# Shaping a nanobody against a DUF2283 protein

The starting design was a 124-residue nanobody that met its target, a DUF2283 domain-containing protein from Alphaproteobacteria, with all three binding loops (CDRs). All structures and binding effects here came from computation rather than measurement.

Target: MKLSYDPKANVAYIRLRERRGDVETLEITADFFVDIDETGAVCGIELLNANEQLVAGDDGRLVFVNQMNGESGELRVA

Starting nanobody, numbered sequentially: QVQLQESGGGLVQAGGSLRLSCAASGRTSDVRVMGWFRQAPGKEREFVAAVRLFIGDTYYADSVKGRFTISRDNAKNTVFLQMNSLKPEDTAVYYCAGVRALPSKLLPSSWSYWGKGTQVTVSS

Computed backbone of the complex, before any changes:
Amino acid sequence: MKLSYDPKANVAYIRLRERRGDVETLEITADFFVDIDETGAVCGIELLNANEQLVAGDDGRLVFVNQMNGESGELRVA
Amino acid sequence: QVQLQESGGGLVQAGGSLRLSCAASGRTSDVRVMGWFRQAPGKEREFVAAVRLFIGDTYYADSVKGRFTISRDNAKNTVFLQMNSLKPEDTAVYYCAGVRALPSKLLPSSWSYWGKGTQVTVSS
């Protein structure tokens, strides 16, 4: 999984997996798009207005939490 | 509200190369995917290539894979189509197109913005 984020352009993309076959993009909201491949799997998510969506409420940090063992990590993204 | 302008078309001999450019202006934030279609005389407009502007993912028609390369320069709101190993069957009017979200079948009717087209003629 790879998060690409450009705070100047205010856009982000989450690549969940490599696509299998052709891709269709579904607009869920004006700022949230989902890429679905031919297998019906979500392969990516594009976020517009990404500064508001990614970092609001987390003080400019991306937080990862493993609920099985309680491990966590942070990445400052803004 | 988005204007697309192509350039770089012309006459070239088979086996040669051309580079097309398409500059976008206006409300360019409404365009997340740009690409190229072409229409030969007596044929329907067909998909050639597309690029996702933020992530750079590319998509090609089977007939041009390995010969054509699409790229973008986001600072200039411009996409390019490098066409190598040209064949007479590549002769067509080439249209730049833009859309907010990548459509599933890449049909011309699914794209929102269009340029006026540029002629490419490949002589044998």
């Amino acid at each position: 999984m790879k998060l690409s984020y450009d705070p100047k352009a205010n856009v982000a993309y989450i690549r969940l997996r490599e696509r299998r076959g052709d891709v269709e993009t579904l607009e869920i909201t004006a700022d949230f798009f989902v890429d679905i491949d031919e297998t019906g799997a979500v392969c990516g998510i594009e976020l517009l207005n990404a500064n508001e969506q990614l970092v609001a409420g987390d003080d400019g940090r991306l937080v990862f939490v493993n609920q099985m063992n309680g491990e966590s990590g942070e990445l400052r993204v803004a | 509200q988005v204007q697309l302008q192509e350039s770089g078309g012309g006459l070239v001999q088979a086996g040669g190369s051309l580079r097309l450019s398409c500059a976008a202006s206006g409300r360019t934030s409404d365009v997340r995917v740009m690409g190229w279609f072409r229409q030969a005389p007596g044929k329907e407009r067909e998909f050639v290539a597309a690029v996702r502007l933020f992530i750079g993912d590319t998509y090609y028609a089977d007939s041009v894979k390995g010969r054509f390369t699409i790229s973008r320069d986001n600072a200039k709101n411009t996409v390019f189509l490098q066409m190598n190993s040209l064949k007479p069957e590549d002769t067509a009017v080439y249209y730049c197109a833009g859309v907010r979200a990548l459509p599933s079948k890449l049909l011309p009717s699914s794209w929102s913005y269009w340029g006026k087209g540029t002629q490419v003629t490949v002589s044998s």

In CDR1, Arg32 formed a salt bridge with target Glu46 and touched Leu48. In CDR2, Arg52 paired with target Asp35 and Glu46, and Asp57 with target Arg15. The binder's Phe54 lay across target Ser4, Asp6, Val11, Ala12 and Tyr13. In CDR3, Arg100 paired with target Glu27, while the Leu102 backbone hydrogen-bonded to that of target Thr25.

This design was the first baseline, the best design so far, from which each variant was made and against which it was judged.

## Leucine 102 to glycine, leucine 107 to serine

These CDR3 changes were expected to leave affinity about the same. Gly102 gave up leucine's contact with target Val23 but kept a backbone hydrogen bond to Thr25. Position 107 made no lasting contact either way. Elsewhere, Phe54 gained target Tyr5, while Arg32 lost its salt bridge and Tyr59 its hydrogen bond to target Arg19. Neither change was kept.

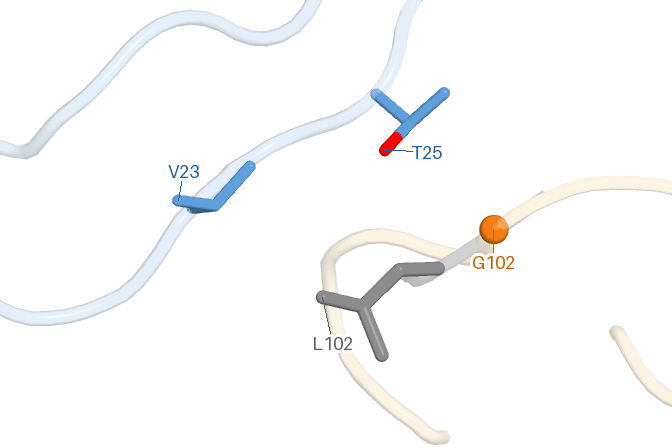
Leucine 102 to glycine near target Val23 and Thr25, with the old side chain gray, the new orange and target residues blue. Dashes in these pictures mark polar contacts in a single prediction; the text goes by what most predictions agree on, which may be fewer bonds.

## Aspartate 30 to serine, isoleucine 55 to proline, valine 99 to isoleucine

This variant was expected to reduce affinity and was dropped. Only Ile55 had steadily touched the target, at Tyr13. The variant could not be placed reliably, leaving the cause unclear.

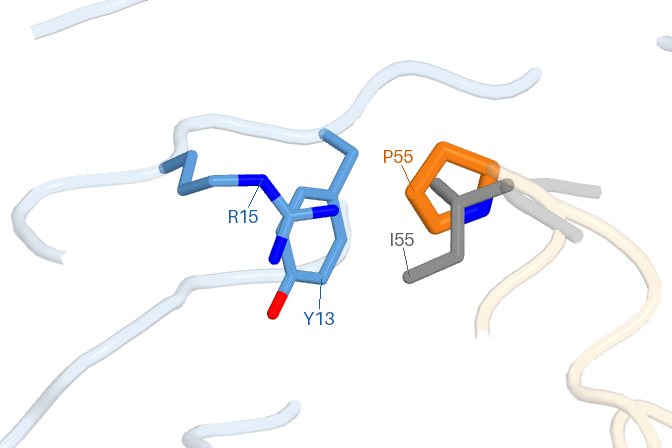
Isoleucine 55 to proline near target Tyr13 and Arg15.

## Phenylalanine 54 to tryptophan

Tryptophan was expected to reduce affinity, so phenylalanine stayed. No dependable binding arrangement emerged. The larger ring may have fitted poorly where phenylalanine lay against target Val11, Ala12 and Tyr13.

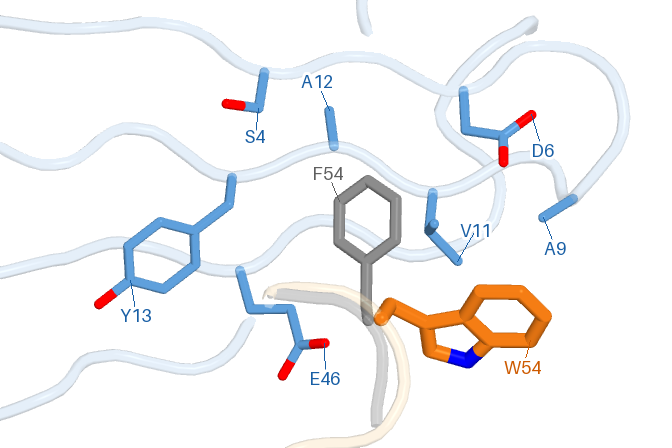
Phenylalanine 54 to tryptophan near target Val11, Ala12 and Tyr13.

## Arginine 52 to histidine, isoleucine 55 to leucine, aspartate 57 to valine

A large reduction in affinity was expected, and the set was discarded. Its placement was uncertain, but mostly neutral histidine and nonpolar valine probably could not replace the salt bridges to target Asp35, Glu46 and Arg15.

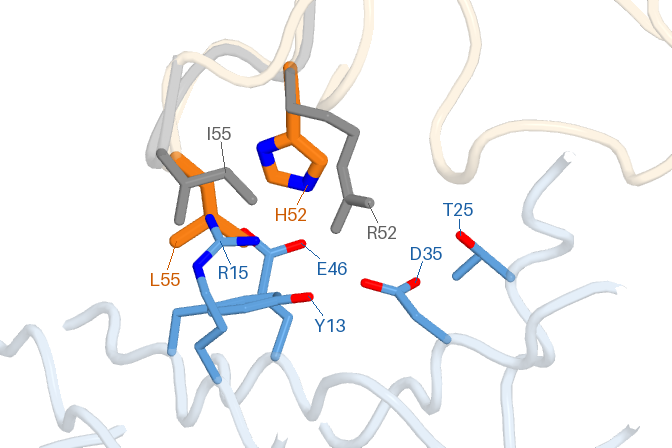
Arginine 52 to histidine and isoleucine 55 to leucine near target Tyr13, Asp35 and Glu46.

## Lysine 105 to arginine

Affinity was expected to hold roughly steady. Neither side chain engaged the target consistently from this CDR3 position, and the baseline kept lysine.

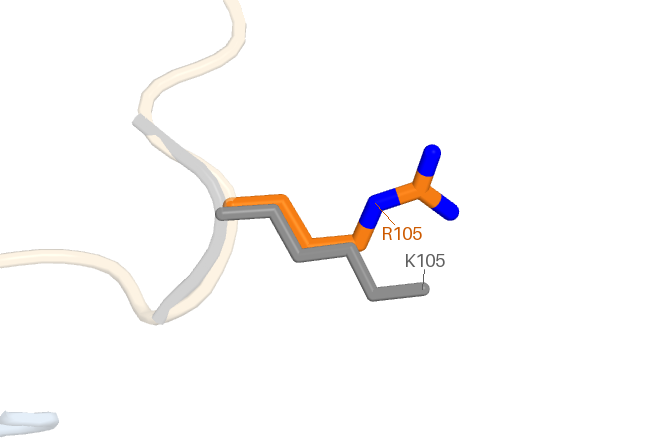
Lysine 105 to arginine, with no target residue close enough to draw.

## Phenylalanine 54 to aspartate, leucine 102 to isoleucine

The pair was expected to reduce affinity sharply and was rejected. It had no reliable placement. Replacing a broadly packed ring with a negative charge near target Asp6 was a plausible cause, though Ile102 may have contributed.

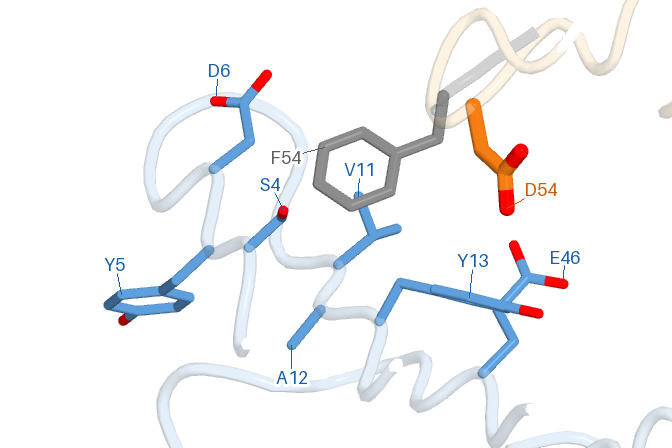
Phenylalanine 54 to aspartate near target Asp6, Val11 and Tyr13.

## Alanine 101 to leucine

Little change in affinity was expected, and alanine remained. Leucine kept the contact with target Phe33 but lost Thr25, and neighboring Arg100 lost its hydrogen bond to the backbone of target Ala30.

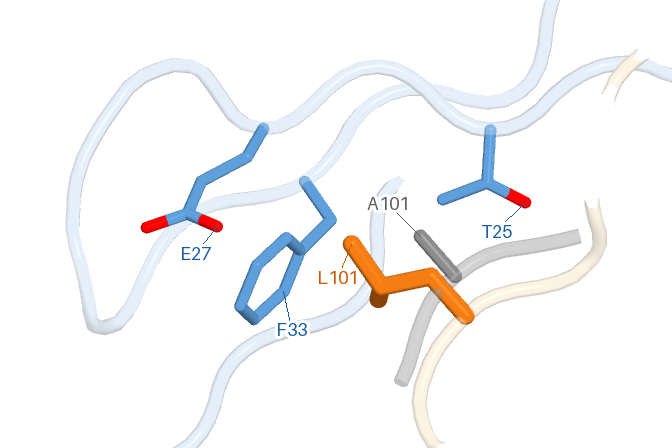
Alanine 101 to leucine near target Thr25, Glu27 and Phe33.

## Leucine 106 to proline

Proline was expected to make little difference to affinity and was not adopted. Neither residue had a lasting target contact.

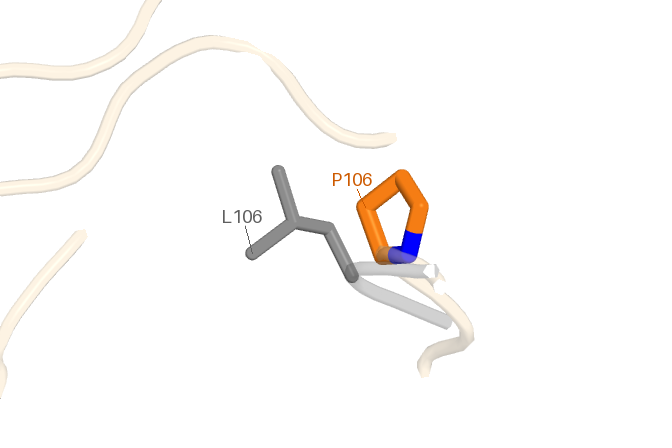
Leucine 106 to proline, with no target residue close enough to draw.

## Isoleucine 55 to proline, tyrosine 59 to valine, leucine 102 to glycine

This combination was expected to enhance affinity and became the baseline. Pro55 still rested on target Tyr13, whereas Val59 lost tyrosine's hydrogen bond and only grazed target Arg19. Gly102 left target Val23 but kept the backbone pairing with Thr25. Arg52 now packed against target Tyr13, Asp35 and Glu46, while Arg32 left target Leu48 and Ser104 left target Glu24.

The loops may have settled differently, since this baseline also had Lys105 and Leu106 touching target Asp22. No single change could claim the gain.

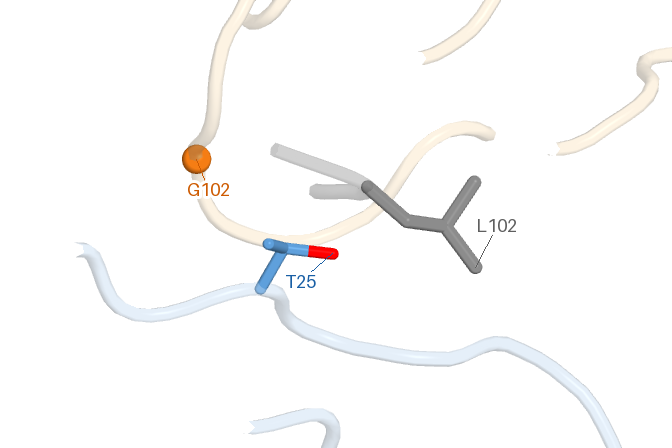
Leucine 102 to glycine near target Thr25.

## Glycine 102 to leucine

Restoring leucine was expected to reduce affinity greatly, so glycine stayed. The variant had no trustworthy placement. Although the starting design had accommodated leucine, the new arrangement apparently needed glycine's small size or backbone freedom beside target Thr25.

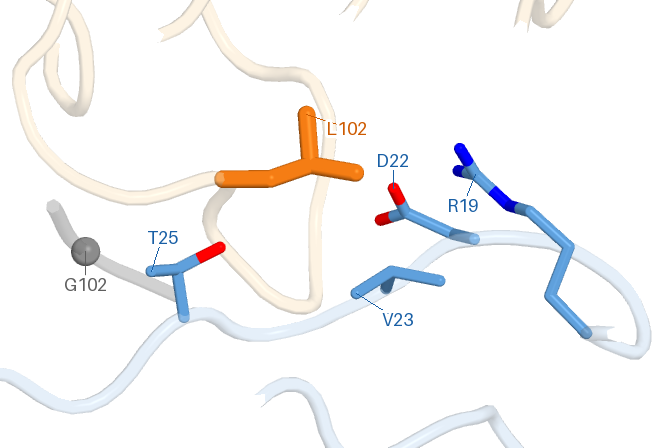
Glycine 102 to leucine near target Asp22, Val23 and Thr25.

## Glycine 102 to phenylalanine

A steep drop in affinity was expected, and the change was discarded. Placement was again uncertain, consistent with little room for a side chain where the binder's backbone met target Thr25.

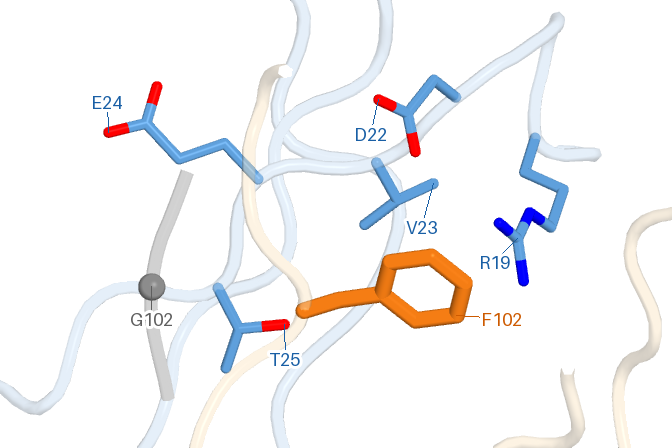
Glycine 102 to phenylalanine near target Val23, Glu24 and Thr25.

## Alanine 101 to lysine, leucine 106 to methionine

Together these were expected to reduce affinity substantially, and neither was kept. Ala101 had fitted against target Thr25 and Phe33, and Leu106 against target Asp22. A long, charged lysine may have suited alanine's site poorly, but no reliable structure emerged to show this.

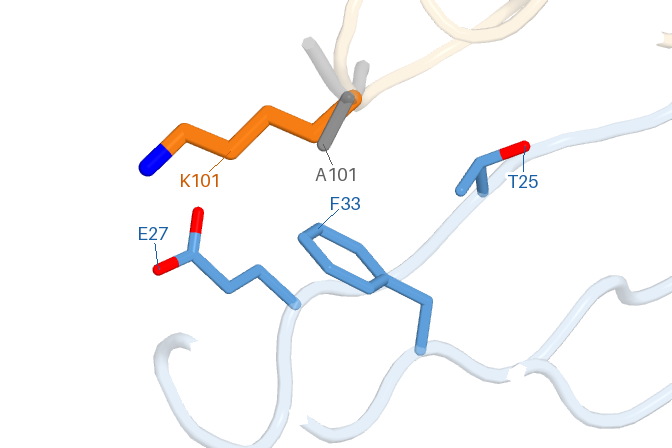
Alanine 101 to lysine near target Thr25, Glu27 and Phe33.

## Proline 55 to valine, glycine 102 to leucine, lysine 105 to arginine

This variant was expected to reduce affinity markedly and was set aside. Its placement was unresolved. Pro55 had touched target Tyr13, and Lys105 had hydrogen-bonded to target Asp22, Val23 and Thr25. Leu102 alone had produced a similar predicted loss, so little could be inferred about its companions.

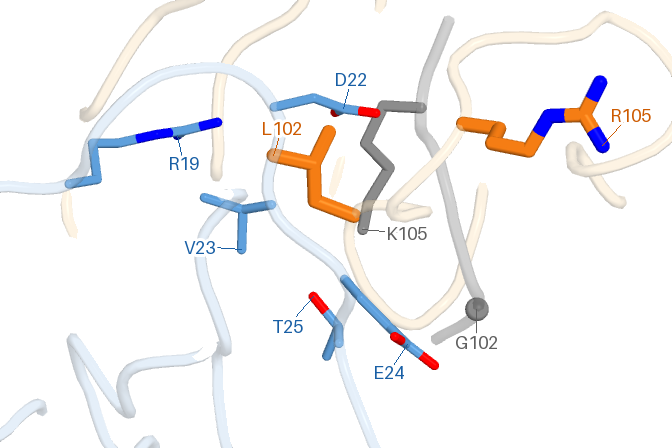
Lysine 105 to arginine and glycine 102 to leucine near target Asp22, Val23 and Thr25.

## Proline 103 to threonine

Threonine was expected to reduce affinity, and proline was retained. Threonine packed against target Glu24, whereas proline had only brushed Val23 and Glu24. The contacts did not explain the loss; proline's rigid ring may have helped shape CDR3.

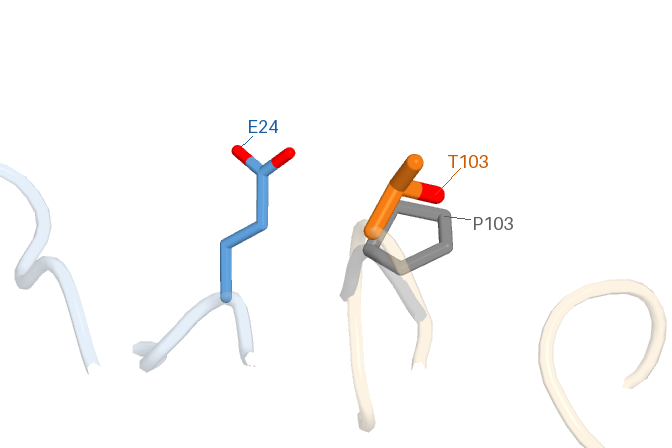
Proline 103 to threonine near target Glu24.

## Aspartate 30 to serine, valine 99 to isoleucine

The pair was expected to enhance affinity and entered the baseline. Neither position steadily touched the target, and some packing disappeared, including Ala101 against target Phe33, so contacts offered no explanation. Removing a negative charge near an acidic surface, or adjusting CDR3's support, might have helped. Both changes had fared worse earlier alongside Pro55, before Val59 and Gly102 were present.

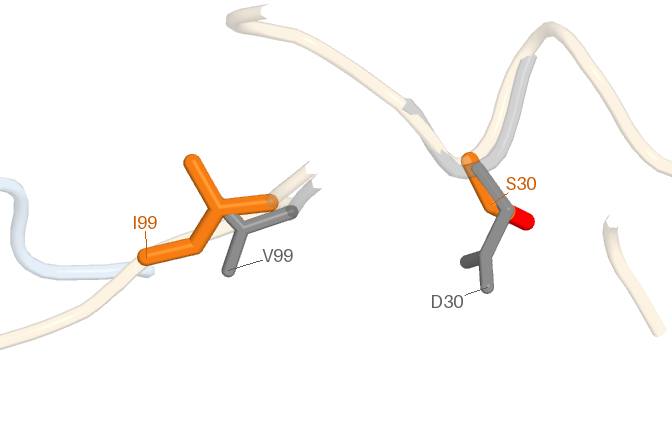
Aspartate 30 to serine and valine 99 to isoleucine, with no target residue close enough to draw.

## Lysine 105 to arginine, with Ser30 and Ile99 present

Here arginine was expected to enhance affinity, and it was carried forward. It preserved lysine's hydrogen bonds to target Asp22 and Thr25, packed against Val23 and added a salt bridge to Asp35. Its longer reach and broad charged tip probably allowed this. The same change had been neutral when position 105 lay away from the target.

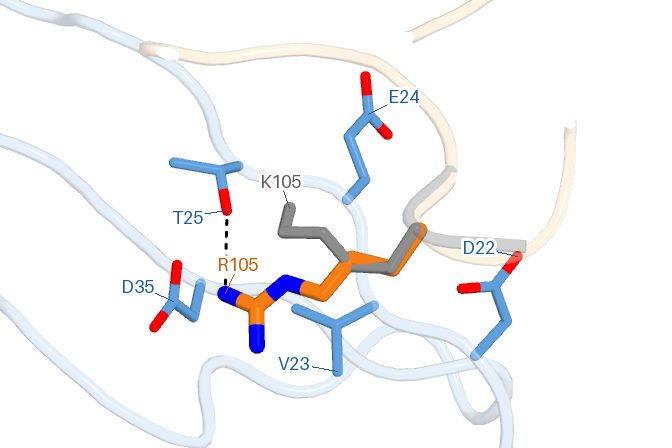
Lysine 105 to arginine near target Asp22, Val23, Thr25 and Asp35.

## Aspartate 57 to glutamine, glycine 102 to asparagine

Affinity was expected to fall heavily, and both changes were dropped. No convincing placement was found. Glutamine lacked the charge to pair with target Arg15, and asparagine may have crowded the backbone contact with target Thr25.

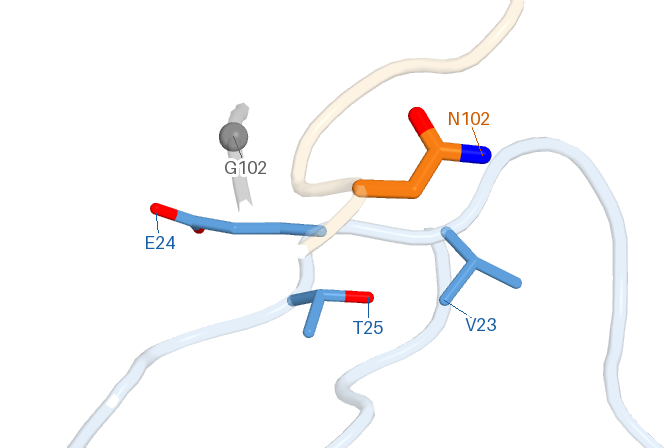
Glycine 102 to asparagine near target Val23, Glu24 and Thr25.

## Arginine 32 to tyrosine, leucine 106 to proline

These changes were expected to reduce affinity considerably and were rejected. The binding arrangement became uncertain. Tyrosine could not supply Arg32's salt bridge to target Glu46, and proline, tolerated earlier, now replaced a leucine touching target Asp22.

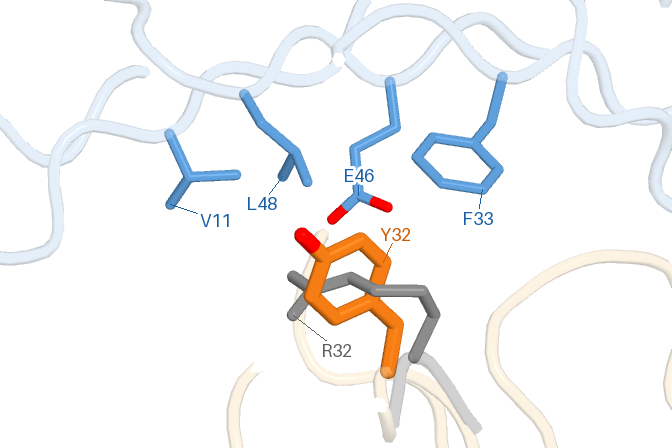
Arginine 32 to tyrosine near target Phe33, Glu46 and Leu48.

## Arginine 52 to tyrosine, proline 55 to tyrosine

A major reduction in affinity was expected, so the baseline stood. The variant could not be positioned with confidence. Losing Arg52's charge beside target Asp35 and Glu46 was a likely cause, and two bulky rings may have crowded target Tyr13.

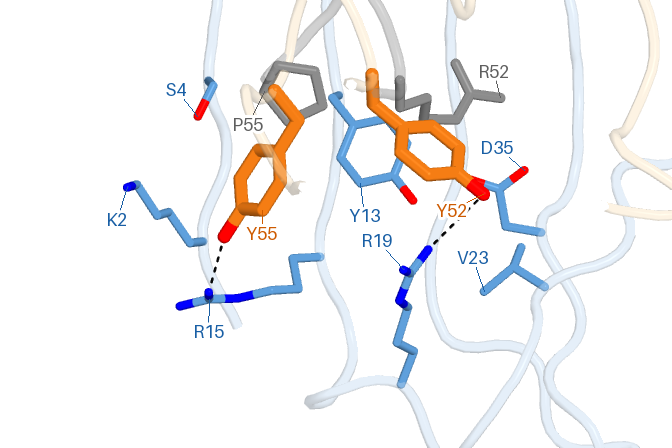
Arginine 52 to tyrosine and proline 55 to tyrosine near target Tyr13, Arg15 and Asp35.

## What this target wants from a binder

The best design carried Ser30, Pro55, Val59, Ile99, Gly102 and Arg105. It had a confidently modelled interface and was expected to bind far more strongly than the start.

Final nanobody: QVQLQESGGGLVQAGGSLRLSCAASGRTSSVRVMGWFRQAPGKEREFVAAVRLFPGDTVYADSVKGRFTISRDNAKNTVFLQMNSLKPEDTAVYYCAGIRAGPSRLLPSSWSYWGKGTQVTVSS

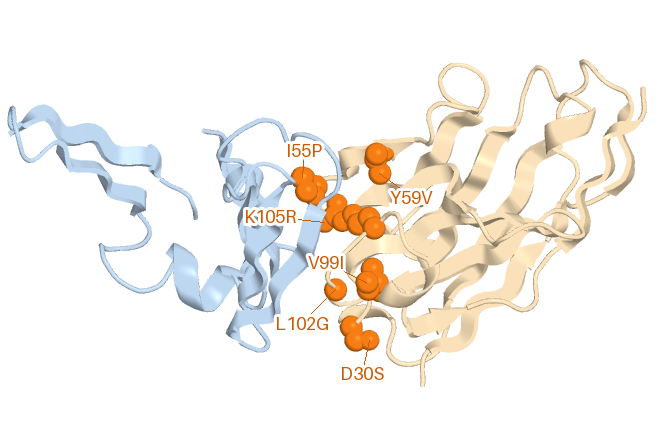
The final complex, with the target pale blue, the binder pale orange and side chains differing from the start as orange spheres.

The predictions favored complementary charges: binder Arg32 and Arg52 at target Glu46, Arg52 and Arg105 at target Asp35, Arg100 at target Glu27, and Asp57 at target Arg15. Only Arg105 was tested alone, but every variant removing the charge at 32, 52 or 57 fared far worse.

They also favored phenylalanine at binder position 54, across the target strands carrying Ser4 and Tyr13, with compact Pro55 beside it. In CDR3, they favored a small residue at 101, glycine at 102 pairing with the backbone of target Thr25, and proline at 103.

The changes to avoid were a larger ring or negative charge at 54, lost salt bridges and, once Pro55 and Val59 were present, a side chain at 102. Preferences at 102 and 105 shifted with the surrounding sequence, so a change that had been neutral in one baseline could matter in another.